User: The target is a single-stranded DNA-binding protein from Bacteroidota, possibly just one domain of it: MEIIGRVTKDAQVRKLKDGRELVAFSIAINDHYKTKSGEKREETTYINCSYWVNVKAAELIRKGGIVSLFGRIGLNAYKSMDGDFHAHLTFHVNAFKVIAQQKKGTAKEYQPVSAGADNDDLPF

The starting binder is a nanobody of 114 residues: QVQLVESGGGLVQAGGSLRLSCAASGSLSSNNISGWYRQAPGKQRELVAAISSSNSKYYADSVKGRFTLSRDNAKNTVYLQMNSLKPEDTAVYYCNVFGVTDYWGQGTQVTVSS

Where does it sit on the target?

Model: The structures and binding effects here are all computed, so they are plausible estimates rather than measurements. Numbering runs sequentially along each chain, without an antibody scheme.

The site lies on the target's strands, where hydrophobic Ile4, Ile66 and Ile99 are accompanied by Glu2, Ser68 and Lys97. The binder's CDR2 serines hydrogen bond to target Glu2 and the nearby backbone. Binder Ile33, Leu47, Tyr58 and Phe98 cover the isoleucines.

User: Does the candidate with Ser52→Leu, Ser53→Arg and Val100→Ser bind more tightly than the start?

Model: No, it is predicted to bind less tightly, so the start remains the current lead. In CDR2, Ser52 hydrogen bonds to the backbone of target Glu2, and Ser53 to its side chain. Val100 in CDR3 has no stable contact. The candidate cannot be placed reliably. Losing the small hydroxyl side chains is a plausible cause, though the mutations are not separated.

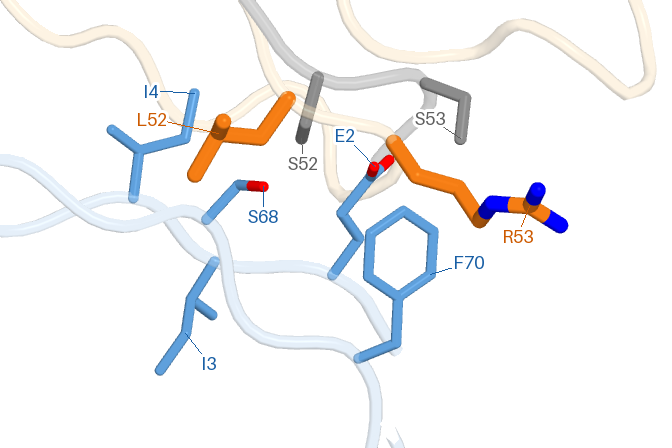
Ser52→Leu and Ser53→Arg are overlaid on the earlier pose near target Glu2 and Ile4, with old side chains gray, new ones orange and target residues blue. Here and below, any dashes link polar atoms that lie close in one sampled model; a bond that most other predictions lack is treated as absent in the text.

User: With Ser52→Asp and Ser54→Pro, does the binder hold on any differently?

Model: Yes, its predicted hold weakens. Both CDR2 serines hydrogen bond to the backbone of target Glu2 in the current lead, and the candidate has no dependable pose. Aspartate may be repelled by the glutamate, while proline lacks a hydrogen bond donor and constrains the loop.

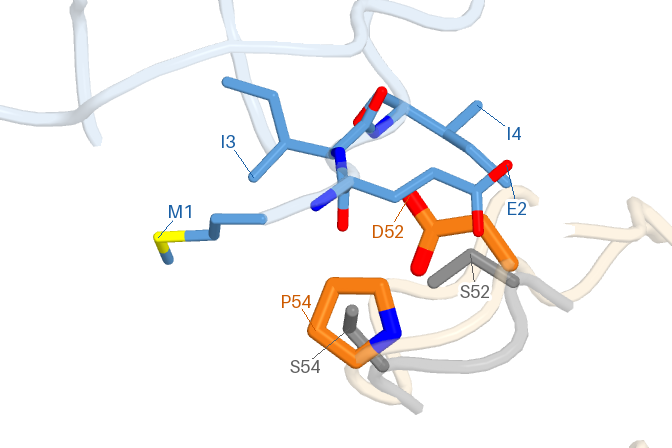
Ser52→Asp and Ser54→Pro are overlaid on the earlier pose beside target Met1 through Ile4.

User: Up, down or flat: how does Asn32→Ser affect binding?

Model: Down, in the prediction. This CDR1 asparagine only grazes target Glu2, yet with serine the binder's placement becomes uncertain. The contacts don't explain this, though asparagine might support the loop's shape.

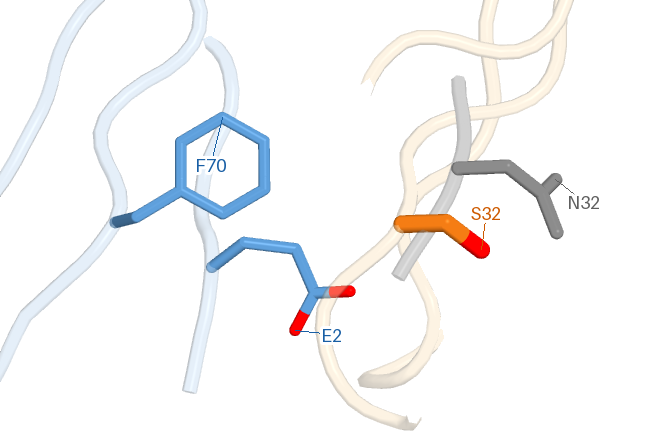
Asn32→Ser is shown with target Glu2 and Phe70.

User: Do Ile33→Tyr, Ser56→Leu and Tyr58→Met make binding tighter?

Model: No, weaker binding is expected. Ile33 in CDR1 rests against target Glu2, Ile4 and Ser68. In CDR2, Ser56 touches target Ile3 and hydrogen bonds to the Ile4 backbone, while Tyr58 covers target Ile4 and Ile66. No reliable pose emerges, perhaps because so much changes around Ile4 at once.

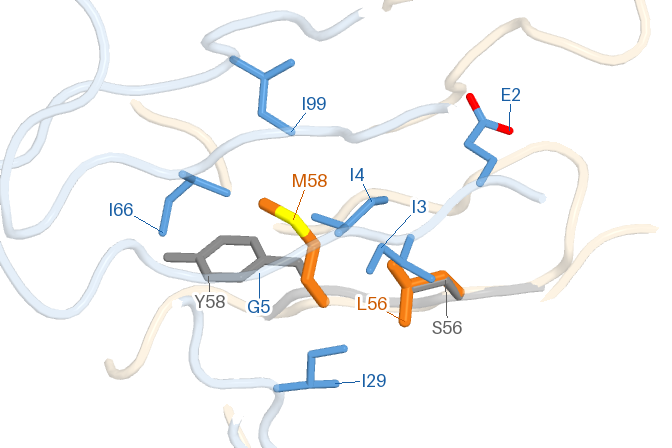
Tyr58→Met and Ser56→Leu are overlaid on the earlier pose near target Ile3, Ile4 and Ile66.

User: If we swap in Asn96→Arg and Phe98→Trp, does the hold change?

Model: Yes, it is predicted to hold better, and this becomes the current lead. In CDR3, Arg96 brushes target Ile99, where asparagine had no lasting contact. Trp98 keeps phenylalanine's packing against target Lys97 and Ile99, but not Pro112. Binder Asn31 also leaves target Phe70, and binder Asp102 loses its salt bridge to Lys97. The contacts offer no clear reason for the gain, and neither mutation can take sole credit.

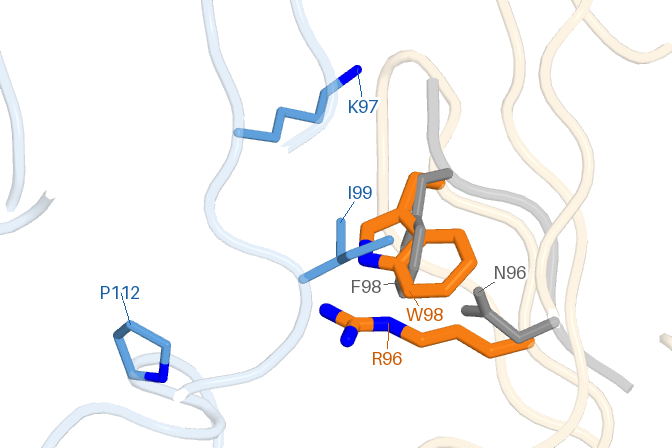
Phe98→Trp and Asn96→Arg are shown with target Lys97, Ile99 and Pro112.

User: Up, down or flat for Ile51→Leu, Tyr58→Phe and Trp98→Tyr?

Model: Up, as modelled, and all three join Arg96 in the current lead. In CDR2, Leu51 grazes target Ile4 as isoleucine did, and Phe58 still covers target Ile4 and Ile66 without the hydroxyl. Tyr98 stays against target Lys97 and Ile99 and adds a hydrogen bond to Ser68. Binder Ser54 gains a hydrogen bond from its backbone to target Glu2, while binder Ile33 loses touch with that residue. The new bonds may help, but their contributions are not isolated.

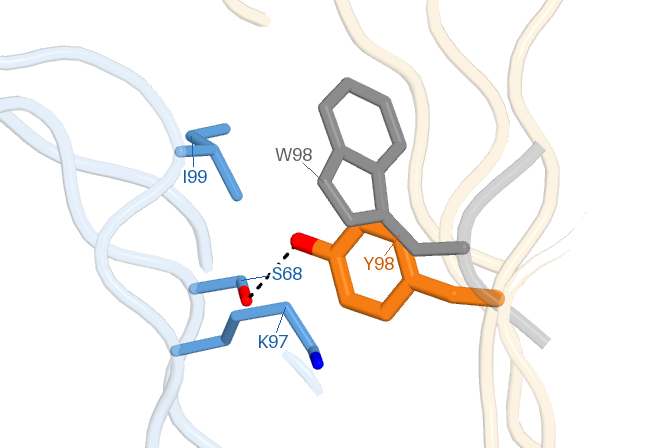
Trp98→Tyr is shown with target Ser68, Lys97 and Ile99.

User: Does a candidate with Ser54→Gly, Arg96→Asn and Tyr98→Phe bind more tightly than the current lead?

Model: No, less tightly, by the prediction. Gly54 keeps its backbone bond to target Glu2 but loses the serine's other bonds there. Asn96 has no persistent contact, whereas arginine lay near target Lys97. Phe98 gives up the bond to target Ser68 and reaches Pro112. The pose shifts, and binder Ser52 loses its bond to the Glu2 backbone. Weaker anchoring at Glu2 is one possible cause.

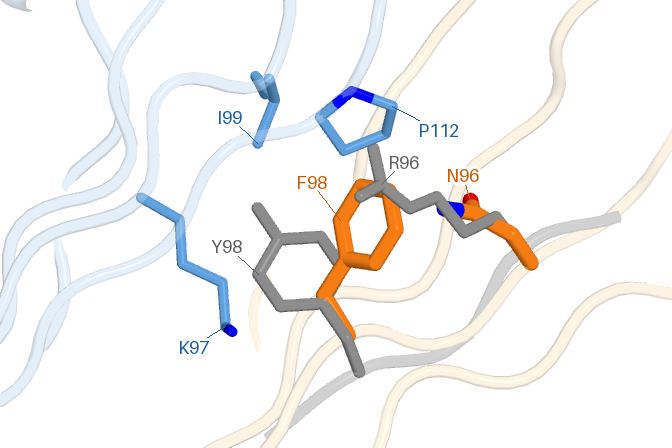
Tyr98→Phe and Arg96→Asn appear near target Lys97, Ile99 and Pro112, with the old binder overlaid on the new pose.

User: Does Ser54→Lys alter the binder's hold?

Model: Yes, the predicted hold is far weaker. Serine hydrogen bonds to both the backbone and side chain of target Glu2, which lysine hardly reaches. The binder shifts, and its Ile33 comes away from target Ile4 and Phe70. Lysine's charge complements glutamate, but this spot seems to need a short side chain with a well-placed hydroxyl.

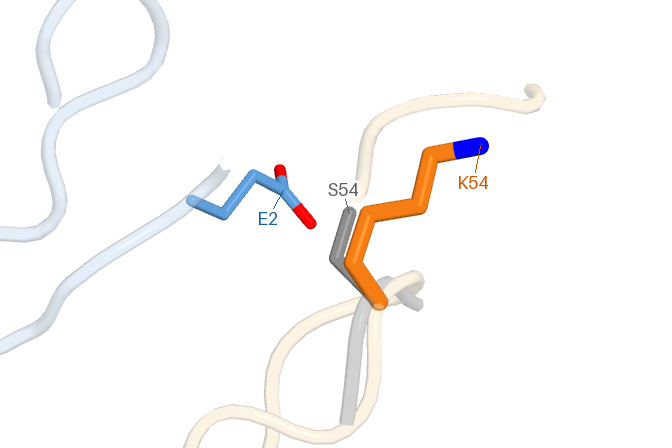
Ser54→Lys appears beside target Glu2, with the old binder overlaid on the new pose.

User: Is binding up, down or flat with Asn31→Arg, Phe58→Arg and Asp102→Trp?

Model: Predicted binding is sharply down. In the current lead, Asn31 of CDR1 lies against target Glu2 and Phe70, Phe58 covers target Ile4 and Ile66, and Asp102 of CDR3 skims target Lys97. The candidate has no trustworthy pose. Putting a charge on the isoleucines is probably costly, though the other mutations may contribute.

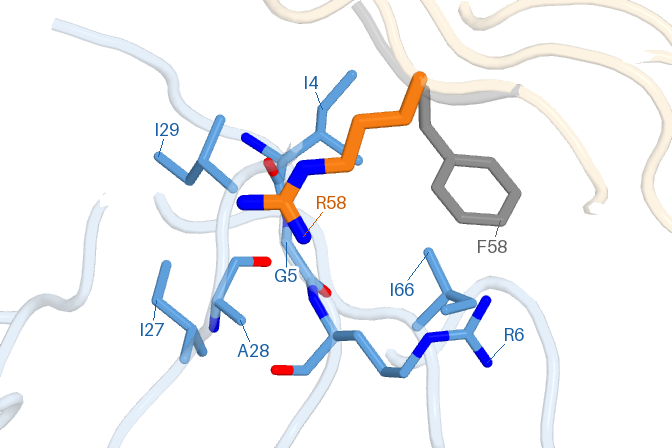
Phe58→Arg is overlaid on the earlier pose near target Ile4, Arg6 and Ile66.

User: Does Arg96→Ile give tighter binding?

Model: No, the computed binding is weaker. Arg96 sits near target Lys97, so removing a like charge might seem helpful. However, isoleucine finds no steady partner, and the hydrogen bonds from binder Tyr98 to target Ser68 and from the binder's Ser54 backbone to target Glu2 disappear. Arginine may act indirectly, since its own contacts don't explain the preference.

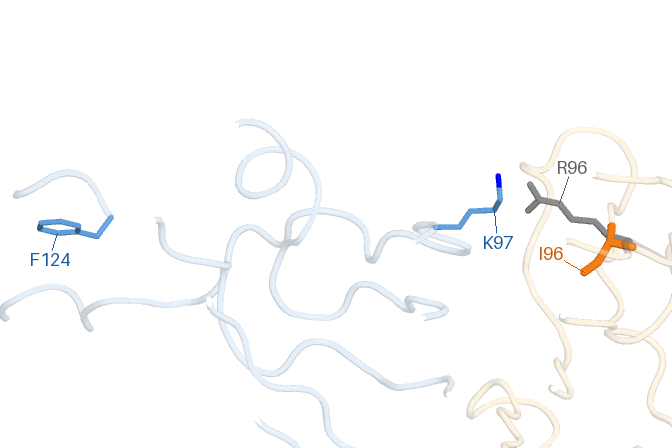
Arg96→Ile is shown with target Lys97 and Phe124.

User: If we swap in Ser52→His, does the binder hold on differently?

Model: Yes, it is expected to lose much of its hold. Ser52 nestles against target Glu2 and Ile4 while bonding to the Glu2 backbone. With histidine, the binder has no convincing placement. The ring is probably too bulky for such a close approach.

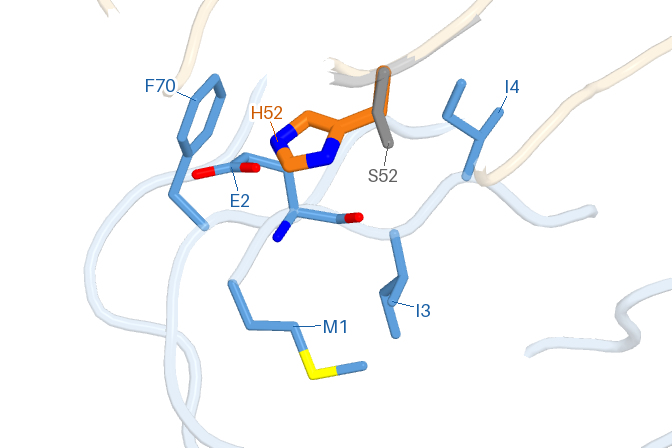
Ser52→His is overlaid on the earlier pose near target Glu2, Ile3 and Ile4.

User: Up, down or flat for Tyr98→Phe alone?

Model: Flat, in the prediction, so Tyr98 stays. Phenylalanine keeps the contacts with target Lys97 and Ile99 and rests against Ser68 instead of bonding to it. Elsewhere, binder Ile33 regains contact with target Glu2 and binder Ser54 loses a bond to it. The ring apparently matters more than its hydroxyl, which suggests that the earlier loss with Ser54→Gly and Arg96→Asn owes more to those mutations.

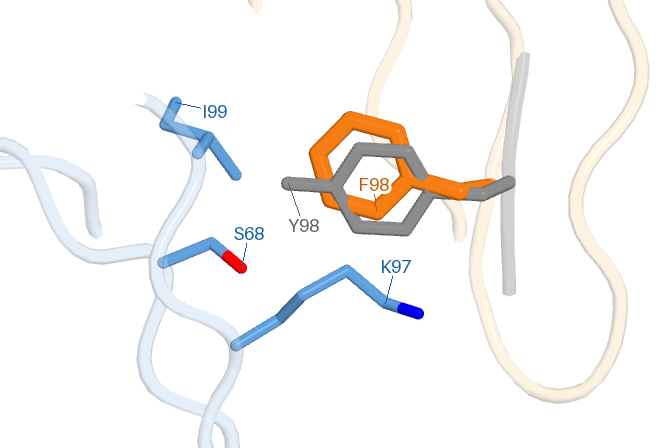
Tyr98→Phe is shown with target Ser68, Lys97 and Ile99.

User: Does the candidate with Ile33→Leu, Leu51→Phe and Ser53→Arg bind more tightly?

Model: No, it is predicted to bind far less tightly. In the current lead, Ile33 meets target Ile4, Ser68 and Phe70, Leu51 only brushes target Ile4, and Ser53 hydrogen bonds to target Glu2. The new pose is too uncertain to read. Both candidates carrying Ser53→Arg have fared worse, which casts suspicion on it without isolating it.

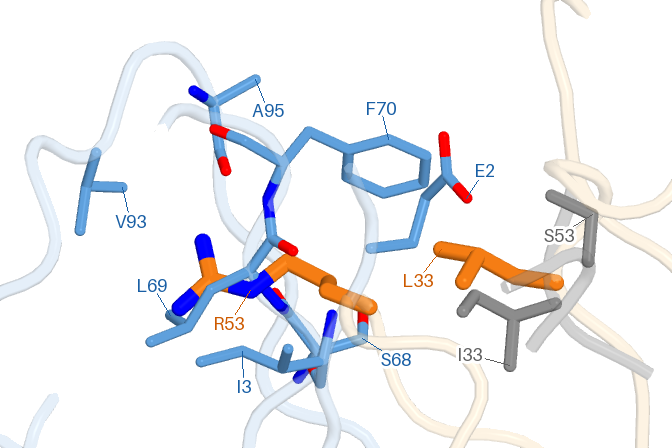
Ser53→Arg and Ile33→Leu are overlaid on the earlier pose near target Glu2, Ser68 and Phe70.

User: With only Ile33→Leu, is the hold any different?

Model: Yes, the modelled hold is far better, and this becomes the current lead. Leucine keeps target Ile4 and Ser68 and trades Phe70 for Glu2. The pose shifts and the binder's contacts with Glu2 rearrange: the Ser53 backbone gains a hydrogen bond, Ser54 loses some of its bonding, and Asn31 loses contact. Leucine branches farther from the backbone than isoleucine, which may let the surfaces settle together better. The previous loss therefore likely involves Leu51→Phe, Ser53→Arg or both.

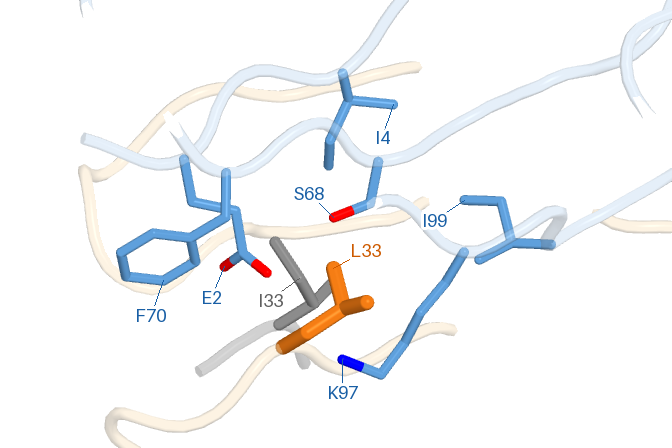
Ile33→Leu is shown with target Glu2, Ile4, Ser68 and Phe70.

User: Up, down or flat: what does Leu51→Ile do?

Model: Computed binding is flat, and Leu51 stays. Either side chain makes only glancing contact with target Ile4, which probably explains why they are interchangeable.

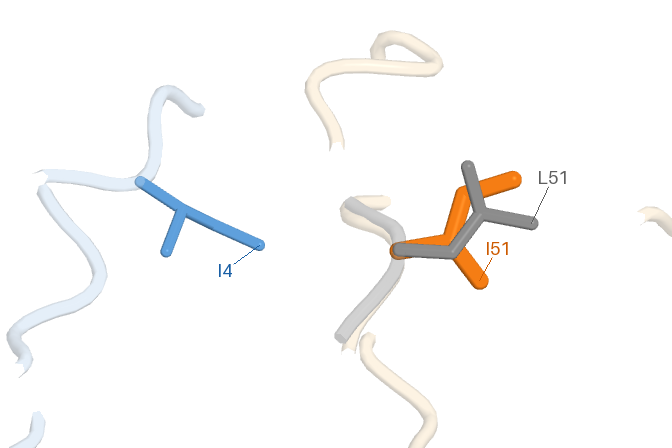
Leu51→Ile is shown with target Ile4.

User: Does Phe58→Val tighten binding?

Model: No, predicted binding is far weaker. The ring spans target Ile4 and Ile66, and with valine no reliable pose is found. Valine is hydrophobic too, but presumably too short to cover that patch.

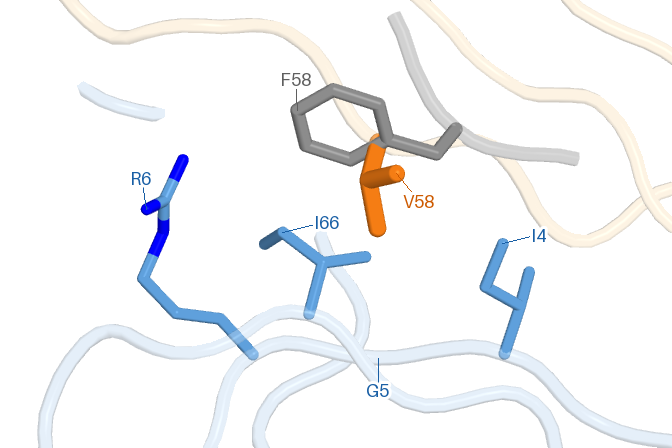
Phe58→Val is shown with target Ile4, Gly5, Arg6 and Ile66.

User: Which design comes out best overall?

Model: The one carrying Ile33→Leu, Ile51→Leu, Tyr58→Phe, Asn96→Arg and Phe98→Tyr. It is predicted to bind far better than the start, with a confidently modelled interface.

Its sequence is: QVQLVESGGGLVQAGGSLRLSCAASGSLSSNNLSGWYRQAPGKQRELVAALSSSNSKFYADSVKGRFTLSRDNAKNTVYLQMNSLKPEDTAVYYCRVYGVTDYWGQGTQVTVSS

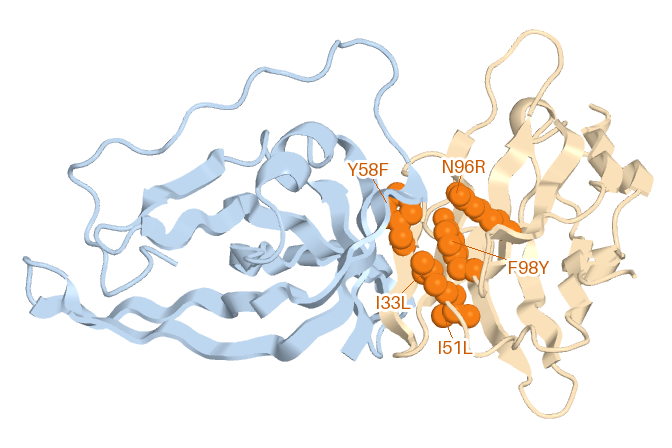
The final complex shows the target in pale blue and the binder in pale orange, with side chains that differ from the start as orange spheres.

User: What does this target want from a binder?

Model: The predictions favor small hydrogen-bonding side chains along target Glu2 through Ile4, supplied by binder serines 52, 53, 54 and 56. The evidence is most direct at 52 and 54.

They also favor well-fitted hydrophobic cover: leucine at binder position 33 against target Ile4 and Ser68, an aromatic ring at 58 over target Ile4 and Ile66, and another at 98 against target Lys97 and Ile99. Arginine is preferred to isoleucine at 96, for unclear reasons.

The framework adds contacts that no mutation tests. Binder Tyr37 bonds to the target's Ile99 backbone, and binder Leu47 meets target Ile66, Ile99 and Ala100. Binder Asp61 and Lys64 form salt bridges with target Arg6 and Glu42, respectively.

The predictions argue against bulky or charged replacements for the CDR2 serines, even a positive charge beside Glu2, and against giving up the ring at 58.